Reading a minibinder's interface with a PepSY domain protein

The starting design is a minibinder of 79 residues that lays its first helix across the strands of its target, a PepSY domain-containing protein from Alphaproteobacteria.

Target sequence: MRFAPFLLAAVMATALPATSQAQQRPDEQNEARRDLRSGAVRPLRDIERRVLPTKQGMQYLGPEYDPAAMVYRLKFIRDGRVMFVDVDAKTGQILGESR

Starting design: GAKLSVELTEREFDLLYIVMGNFSHFVILYYPDEVKTVEDFKRYFRKIFEEKLHDFPLLGISKEKAYAFKEYYIAEYIP

The predicted pose of the binder on its target:
Amino acid sequence: MRFAPFLLAAVMATALPATSQAQQRPDEQNEARRDLRSGAVRPLRDIERRVLPTKQGMQYLGPEYDPAAMVYRLKFIRDGRVMFVDVDAKTGQILGESR
Amino acid sequence: GAKLSVELTEREFDLLYIVMGNFSHFVILYYPDEVKTVEDFKRYFRKIFEEKLHDFPLLGISKEKAYAFKEYYIAEYIP
């Protein structure tokens, strides 16, 4: 079973010709490189050092980076529930958390 | 497209898809200067996979299933 069986998967199917849900698009990868090399965003490791200790008891799944918003999204799971923490990549400030 | 060599539940597939997508982000965010080609990307993707391999049983996913999905993911999304 893939994402495709969900209603979200139907939306993802309409977007497949332009982008892959599993991989950041090449232009977004280049923007991420530029942001990191220029110092416009804080290195991911610095963000992880600050956030991960506050999420004890949860398993860290890894990050996503949205270059348009300049936001890191750190994803976690506990008891079968996936959640995330959005962090301003420029400042390291936590912007919000999902359930 | 690429074929998956193991059977996965919907939950297993969804979790693996999320985790492999996160590994793709790890590659660029950890190694922005080292990754210049698709082959560099695949090499570092596999490196991160090996570093995180022991976490899959904690998610209820066997290492065998994780390995199979990793190869499927690379073939399908990182050609």

The binder's first helix crosses target L61 to Y65, the following loop meets target R33, L36 and R37, and the second helix lies by target Q59 and I77. All structures and binding outcomes here are computed, not measured.

Each variant is made from the working design, the best so far, and compared with it. Residues belong to the binder unless marked as the target's.

The first variant combines L15V and D33P. L15 rests against target I77, and D33, in the loop, forms a salt bridge with target R37. Would you call this a gain or a loss for predicted binding?

Result: Seemingly a large loss, with no reliable bound pose. Proline cannot keep the salt bridge and valine has less reach than leucine, so either could be responsible.

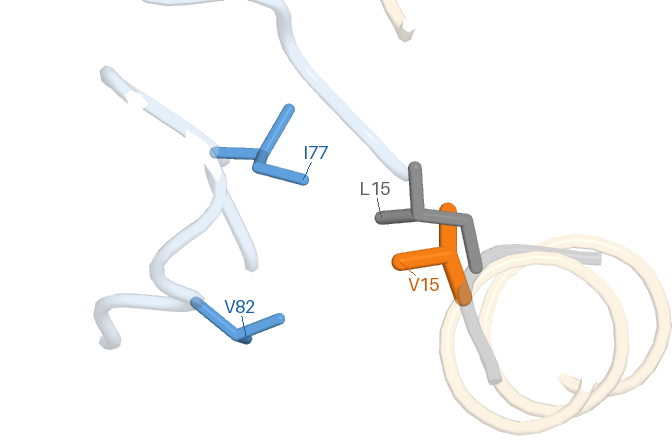
L15V near target I77 and V82, with the old side chain gray, the new one orange and target residues blue. Only one of the repeated predictions is pictured each time, with dashes for its possible hydrogen bonds; a bond that most other predictions lack is treated as absent in the text.

N22T changes a first-helix residue that hydrogen bonds to the backbone of target L61 and lies along target L61, G62 and P63. Is this a stronger or a weaker candidate?

Result: Much weaker, by prediction, and its placement is uncertain. Threonine may be too short to reproduce asparagine's backbone bond.

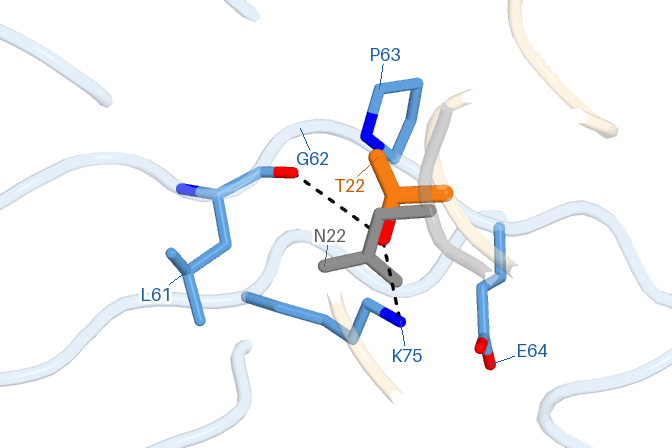
N22T beside target L61, G62, P63, E64 and K75.

L15W enlarges the residue against target I77, while Y77N replaces a third-helix tyrosine that grazes target R2 and Q23. True or false: this variant and the working design should bind about equally?

Result: False; the variant is predicted to bind worse. No dependable pose emerges. Tryptophan may crowd its site, but its effect cannot be separated from losing the tyrosine.

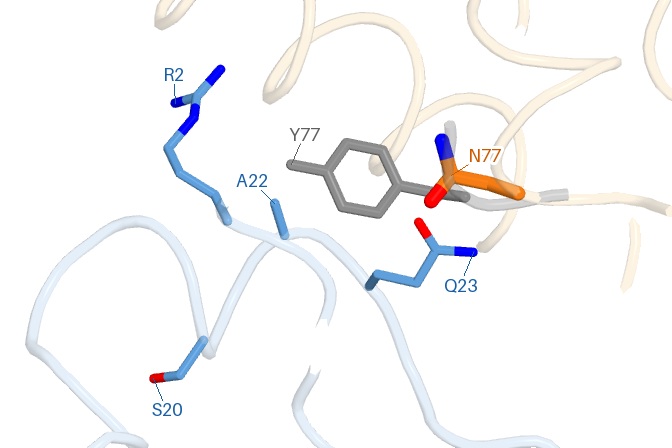
Y77N with target R2, S20, A22 and Q23.

Y30D replaces a first-helix tyrosine that leans on target L44, R45 and E48 and hydrogen bonds to that glutamate. Is it a gain or a loss, in your view?

Result: A large predicted loss, without a settled pose. Aspartate gives up the ring's packing surface and probably brings a negative charge too near target E48.

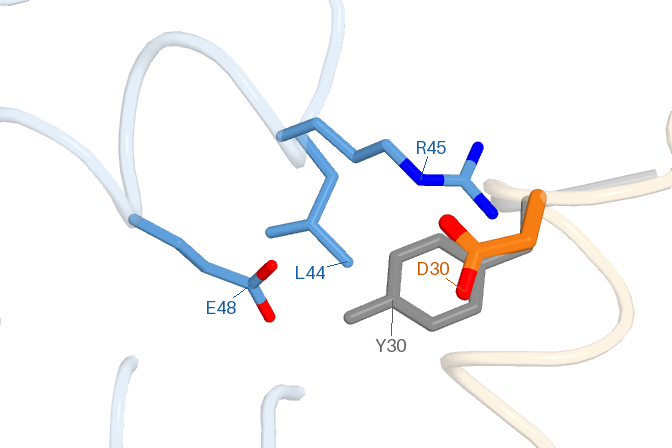
Y30D, overlaid on the earlier pose, with target L44, R45 and E48.

F26Q puts a polar amide in place of a first-helix ring that contacts target L44, Y60, G62 and P63. Would that make a stronger or a weaker candidate?

Result: Far stronger, the prediction says, and F26Q enters the working design. Q26 keeps only the contact with target P63, which H25 stops touching. Less packing does not explain a gain, but a flexible polar side chain may suit the exposed strand backbone better than a hydrophobic one.

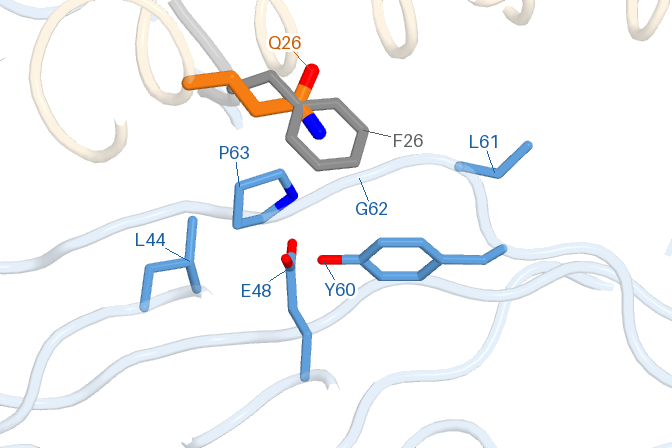
F26Q among target L44, E48, Y60, L61, G62 and P63.

Y30D now appears with Q26 in place. Y30 still touches target L44 and R45 and bonds to target E48. True or false: binding should stay about the same?

Result: False; predicted binding is far worse, again with no trustworthy pose. Aspartate seems a poor substitute for this tyrosine whether phenylalanine or glutamine sits a turn away.

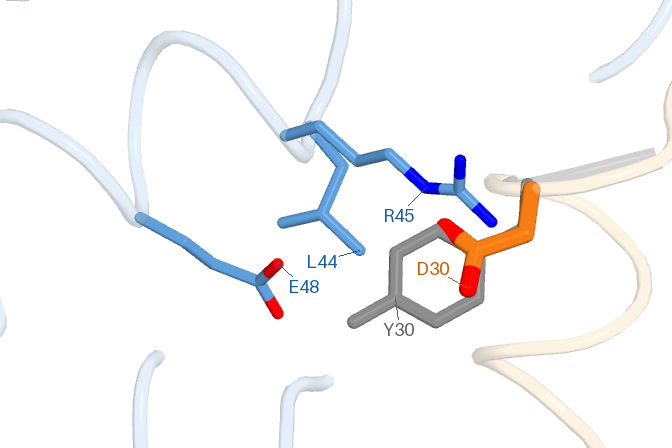
Y30D, overlaid on the working design's pose, near target L44, R45 and E48.

V19M and L29M put methionines on the first helix, where V19 touches target L61 and L29 nestles among target L44, P63, Y65 and Y72. Do you expect a gain or a loss?

Result: A loss, as modelled. M19 still meets target L61, now joined by I18, and M29 trades target P63 for target L36. The contacts offer no clear cause, though holding two flexible side chains still may carry a cost.

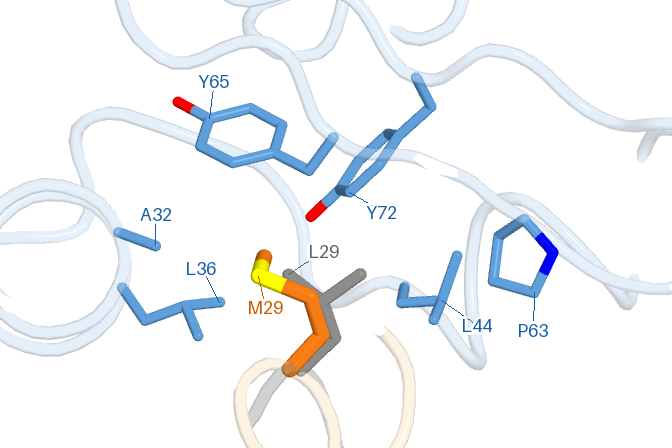
L29M among target A32, L36, L44, P63, Y65 and Y72.

I18V and N22A shorten two first-helix residues. I18 only brushes target L61 and K75, while N22 bonds to the backbone of target L61. Is the variant stronger or weaker?

Result: Much weaker in the prediction, with no well-defined placement. Alanine's side chain cannot hydrogen bond, which is a plausible cause, although I18V may contribute.

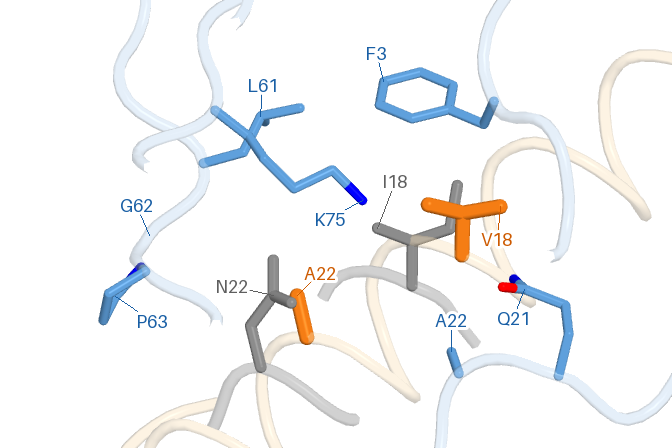
N22A and I18V with target residues including L61, G62, P63 and K75.

Q26L exchanges the glutamine lying against target P63 for a hydrophobic residue of similar size. True or false: the two designs should bind about equally?

Result: False; the variant is computed to bind far worse. L26 still touches target P63, but backbone hydrogen bonds vanish from D55 to target Q59 and from Y77 to target Q23. Since leucine and phenylalanine both trail glutamine, polarity probably matters here.

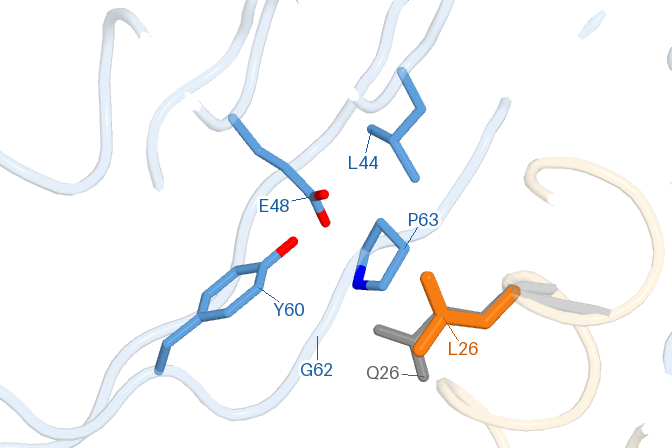
Q26L near target L44, E48, Y60, G62 and P63.

P32Q alters the loop proline, which in the working design rests on target L36 and hydrogen bonds through its backbone to target R37. Would you judge it a gain or a loss?

Result: A large loss of predicted binding, leaving the pose unresolved. Proline restricts the backbone and may hold this loop in a shape that fits the target helix.

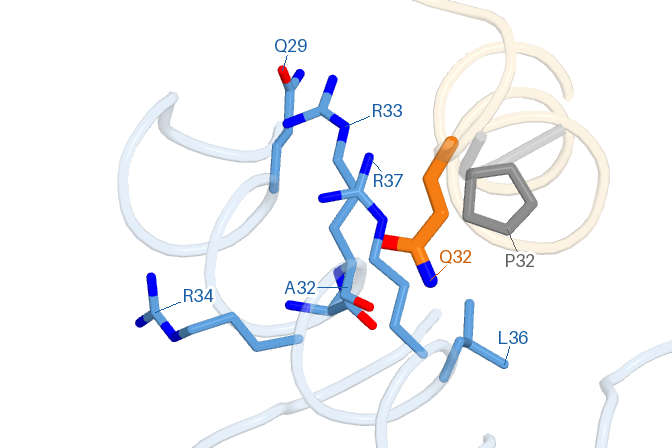
P32Q, overlaid on the earlier pose, with target Q29, A32, R33, R34, L36 and R37.

N22I and D55L make two polar positions hydrophobic. N22 bonds to the backbone of target L61, and D55, in the second helix, bonds through its own backbone to target Q59. Is this candidate stronger or weaker?

Result: Far weaker, as computed. The binder shifts, with I22 meeting target L16 and L55 touching target Q59. L29 and Y30 find new contacts, but L29 leaves target Y72 and L59 leaves target Q59 and L61. Losing a polar anchor at position 22 could explain the slide, though this pair does not isolate it.

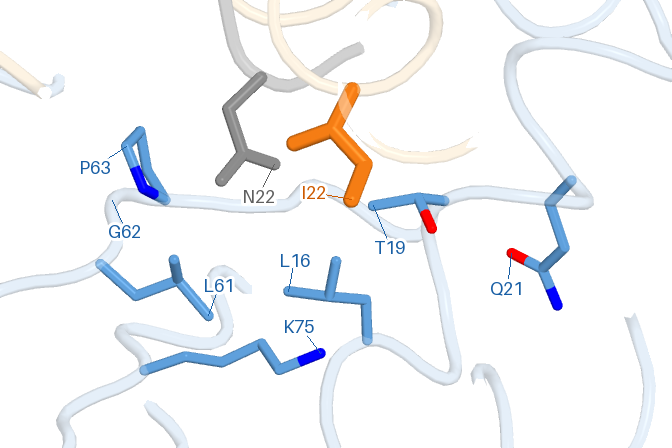
N22I with target L16, T19, Q21, L61, G62, P63 and K75.

L29I comes with V35E. L29 sits among target L44, P63, Y65 and Y72, and the backbone of loop residue V35 bonds to target R33. True or false: binding should be about unchanged?

Result: False; it is predicted to be far worse, and no convincing pose appears. Isoleucine branches close to the backbone and may fit the helix poorly, or glutamate may disturb the loop.

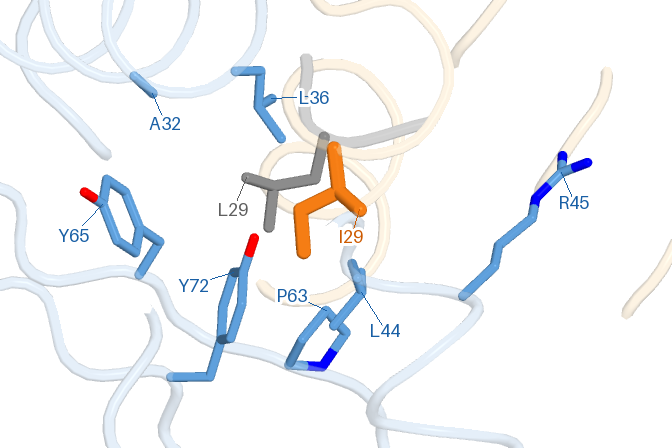
L29I, overlaid on the earlier pose, among target A32, L36, L44, R45, P63, Y65 and Y72.

P32I and V35L both change the loop, where P32 meets target L36 and R37 and V35 bonds to target R33. Gain or loss, would you say?

Result: Seemingly a large loss in predicted binding, with placement uncertain. Hydrophobic bulk may be no substitute for proline's ring, although V35L could share the blame.

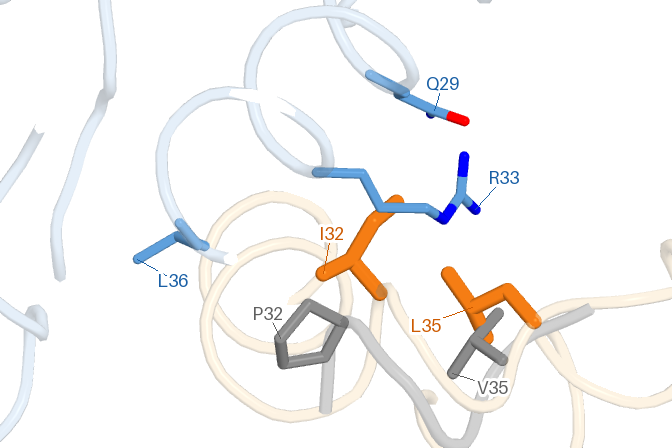
P32I and V35L, overlaid on the earlier pose, with target Q29, R33 and L36.

P32G removes the side chain that rests on target L36. Does that give a stronger or a weaker candidate?

Result: Weaker, according to the prediction. G32 only skims target R33, and V35 loses its backbone bond to that arginine, although Y73 gains packing and a hydrogen bond at target A22. A looser loop is a likely explanation.

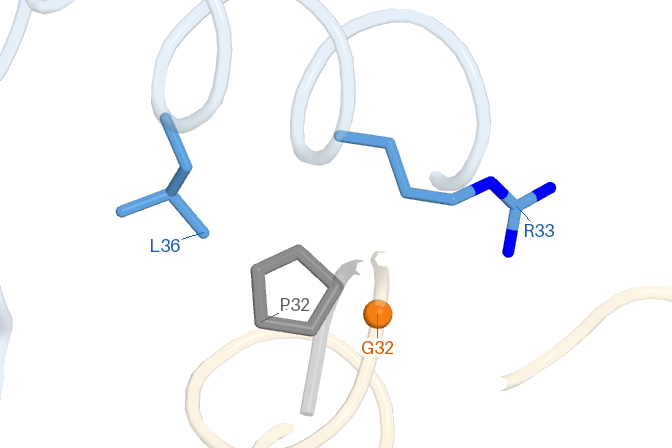
P32G beside target R33 and L36.

Y30E is paired with P32G, replacing the ring against target L44, R45 and E48 and the proline by target L36 and R37. True or false: this variant should roughly match the working design?

Result: False; its modelled binding is far worse, with no reliable pose. P32G alone costs less, so Y30E seems to add harm, perhaps through lost ring packing and repulsion from target E48.

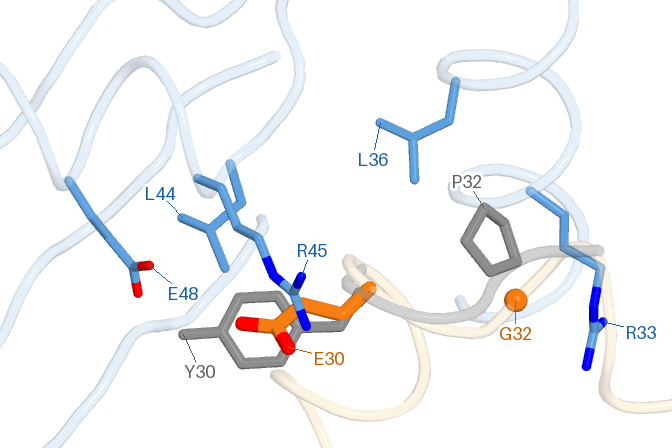
Y30E and P32G, overlaid on the earlier pose, with target R33, L36, L44, R45 and E48.

I18Y places an aromatic ring where isoleucine makes glancing contact with target L61 and K75. Is that a gain or a loss, do you think?

Result: A large predicted loss. The ring may be too bulky here, but there is no dependable pose to show it.

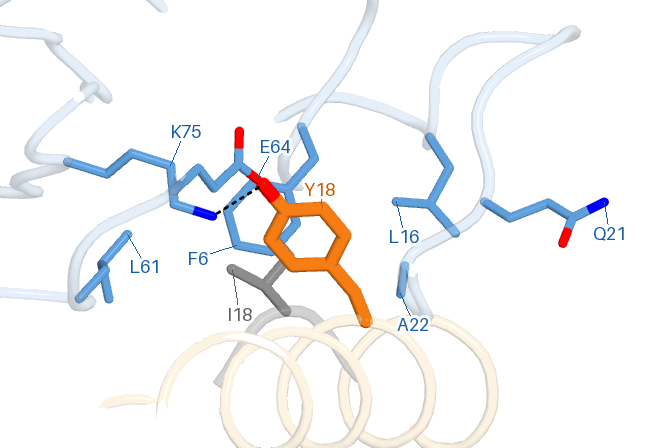
I18Y with target F6, L16, Q21, A22, L61, E64 and K75.

I18E and N22T come together. I18 lies just within reach of target L61 and K75, and N22 bonds to the backbone of target L61. Would this candidate be stronger or weaker?

Result: Stronger, by prediction, and both replacements join the working design. E18 forms a salt bridge with target K75 and touches target V82, while T22 hydrogen bonds to target E64 and K75. Q26 now bonds to the backbone of target L61, and R11 to that of target G80. Meanwhile L29 loses target L44 and Y72, and Y30 loses target R45.

N22T alone fares badly in the starting design, so its value seems to depend on its neighbors. Plausibly E18 and T22 share the target lysine while Q26 takes over asparagine's backbone bond.

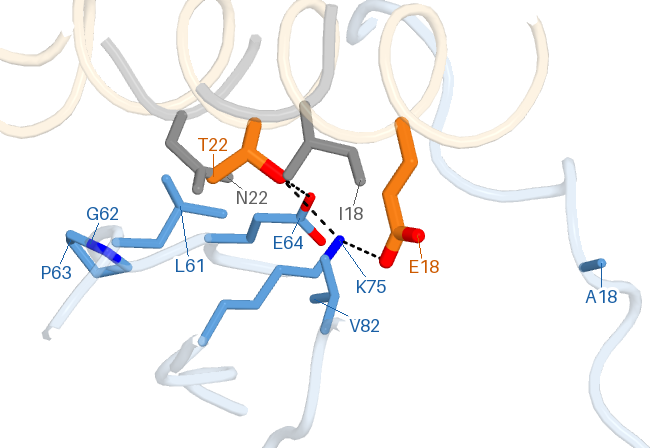
N22T and I18E with target A18, L61, G62, P63, E64, K75 and V82.

H25F and L29F add phenylalanines to the first helix. H25 touches target Q24 and E64 and bonds to the backbone of target Y65, while L29 now contacts target L36, P63, E64 and Y65. True or false: the variant and the working design should bind about equally?

Result: True, they are predicted to be about equal, and the working design stays. The pose shifts, with F25 along target P63 to Y65 and F29 against target L36, L44, Y65 and Y72. T22 loses both hydrogen bonds, and E18 nears the like charge of target E64. New packing may be offset by poorer polar contacts.

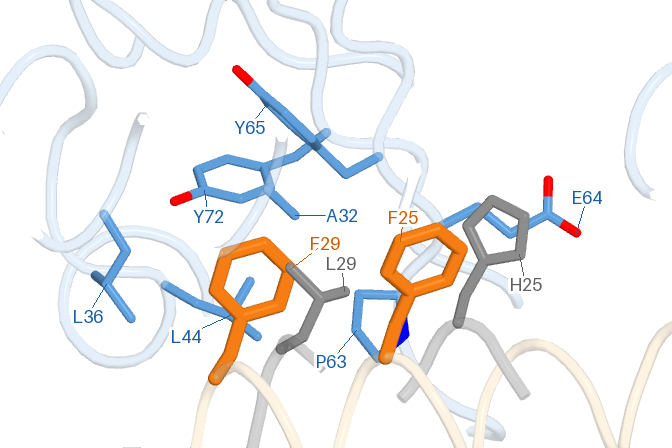
L29F and H25F among target A32, L36, L44, P63, E64, Y65 and Y72.

D55L, on its own, replaces a second-helix aspartate that now hydrogen bonds to target Q59 and lies against target Q59 and I77. Would you expect a gain or a loss?

Result: A predicted gain, and D55L is carried forward. L55 gives up the hydrogen bond but contacts target Q59, L61 and I77, and Q26 adds a bond to the backbone of target P63. Leucine probably suits this largely hydrophobic patch better than a charge does. That casts suspicion on N22I in the earlier pairing, though the surrounding residues differ.

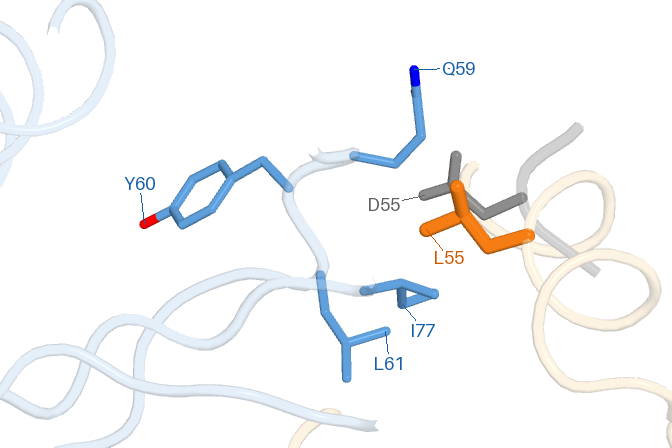
D55L beside target Q59, Y60, L61 and I77.

The best design overall carries I18E, N22T, F26Q and D55L, and is predicted to bind far better than the start, with a confidently modelled interface.

Final design: GAKLSVELTEREFDLLYEVMGTFSHQVILYYPDEVKTVEDFKRYFRKIFEEKLHLFPLLGISKEKAYAFKEYYIAEYIP

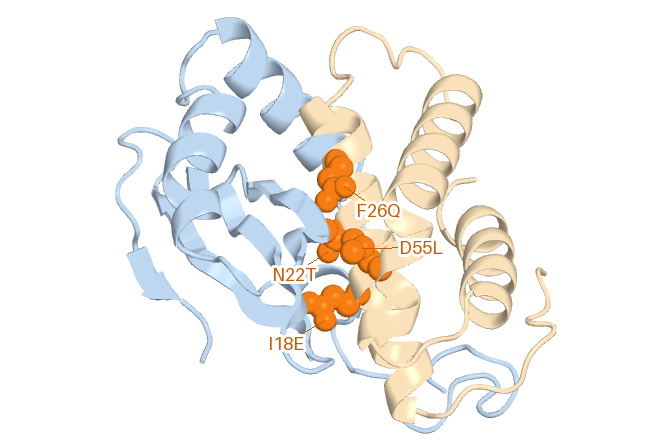
The final complex, with the target pale blue, the binder pale orange and side chains that differ from the start as orange spheres.

Against this target, the predictions favor a polar center on the binder's first helix. Glutamine at 26 bonds to the backbone of target L61 and P63, while glutamate at 18 and threonine at 22, taken together, engage target K75 and E64. Around that center they favor packing: leucine at 55 on target L61 and I77, leucine at 29 between target L36 and Y65, and tyrosine at 30 on target L44 and P63. In the loop they favor proline at 32, and the best design keeps aspartate at 33 opposite target R37.

The predictions argue against hydrophobic residues at 26, acidic residues at 30, tyrosine at 18 and replacing the proline at 32. Less certainly, because the evidence comes from paired replacements, they disfavor nonpolar side chains at 22, where even threonine is favored only in the company of E18 and Q26.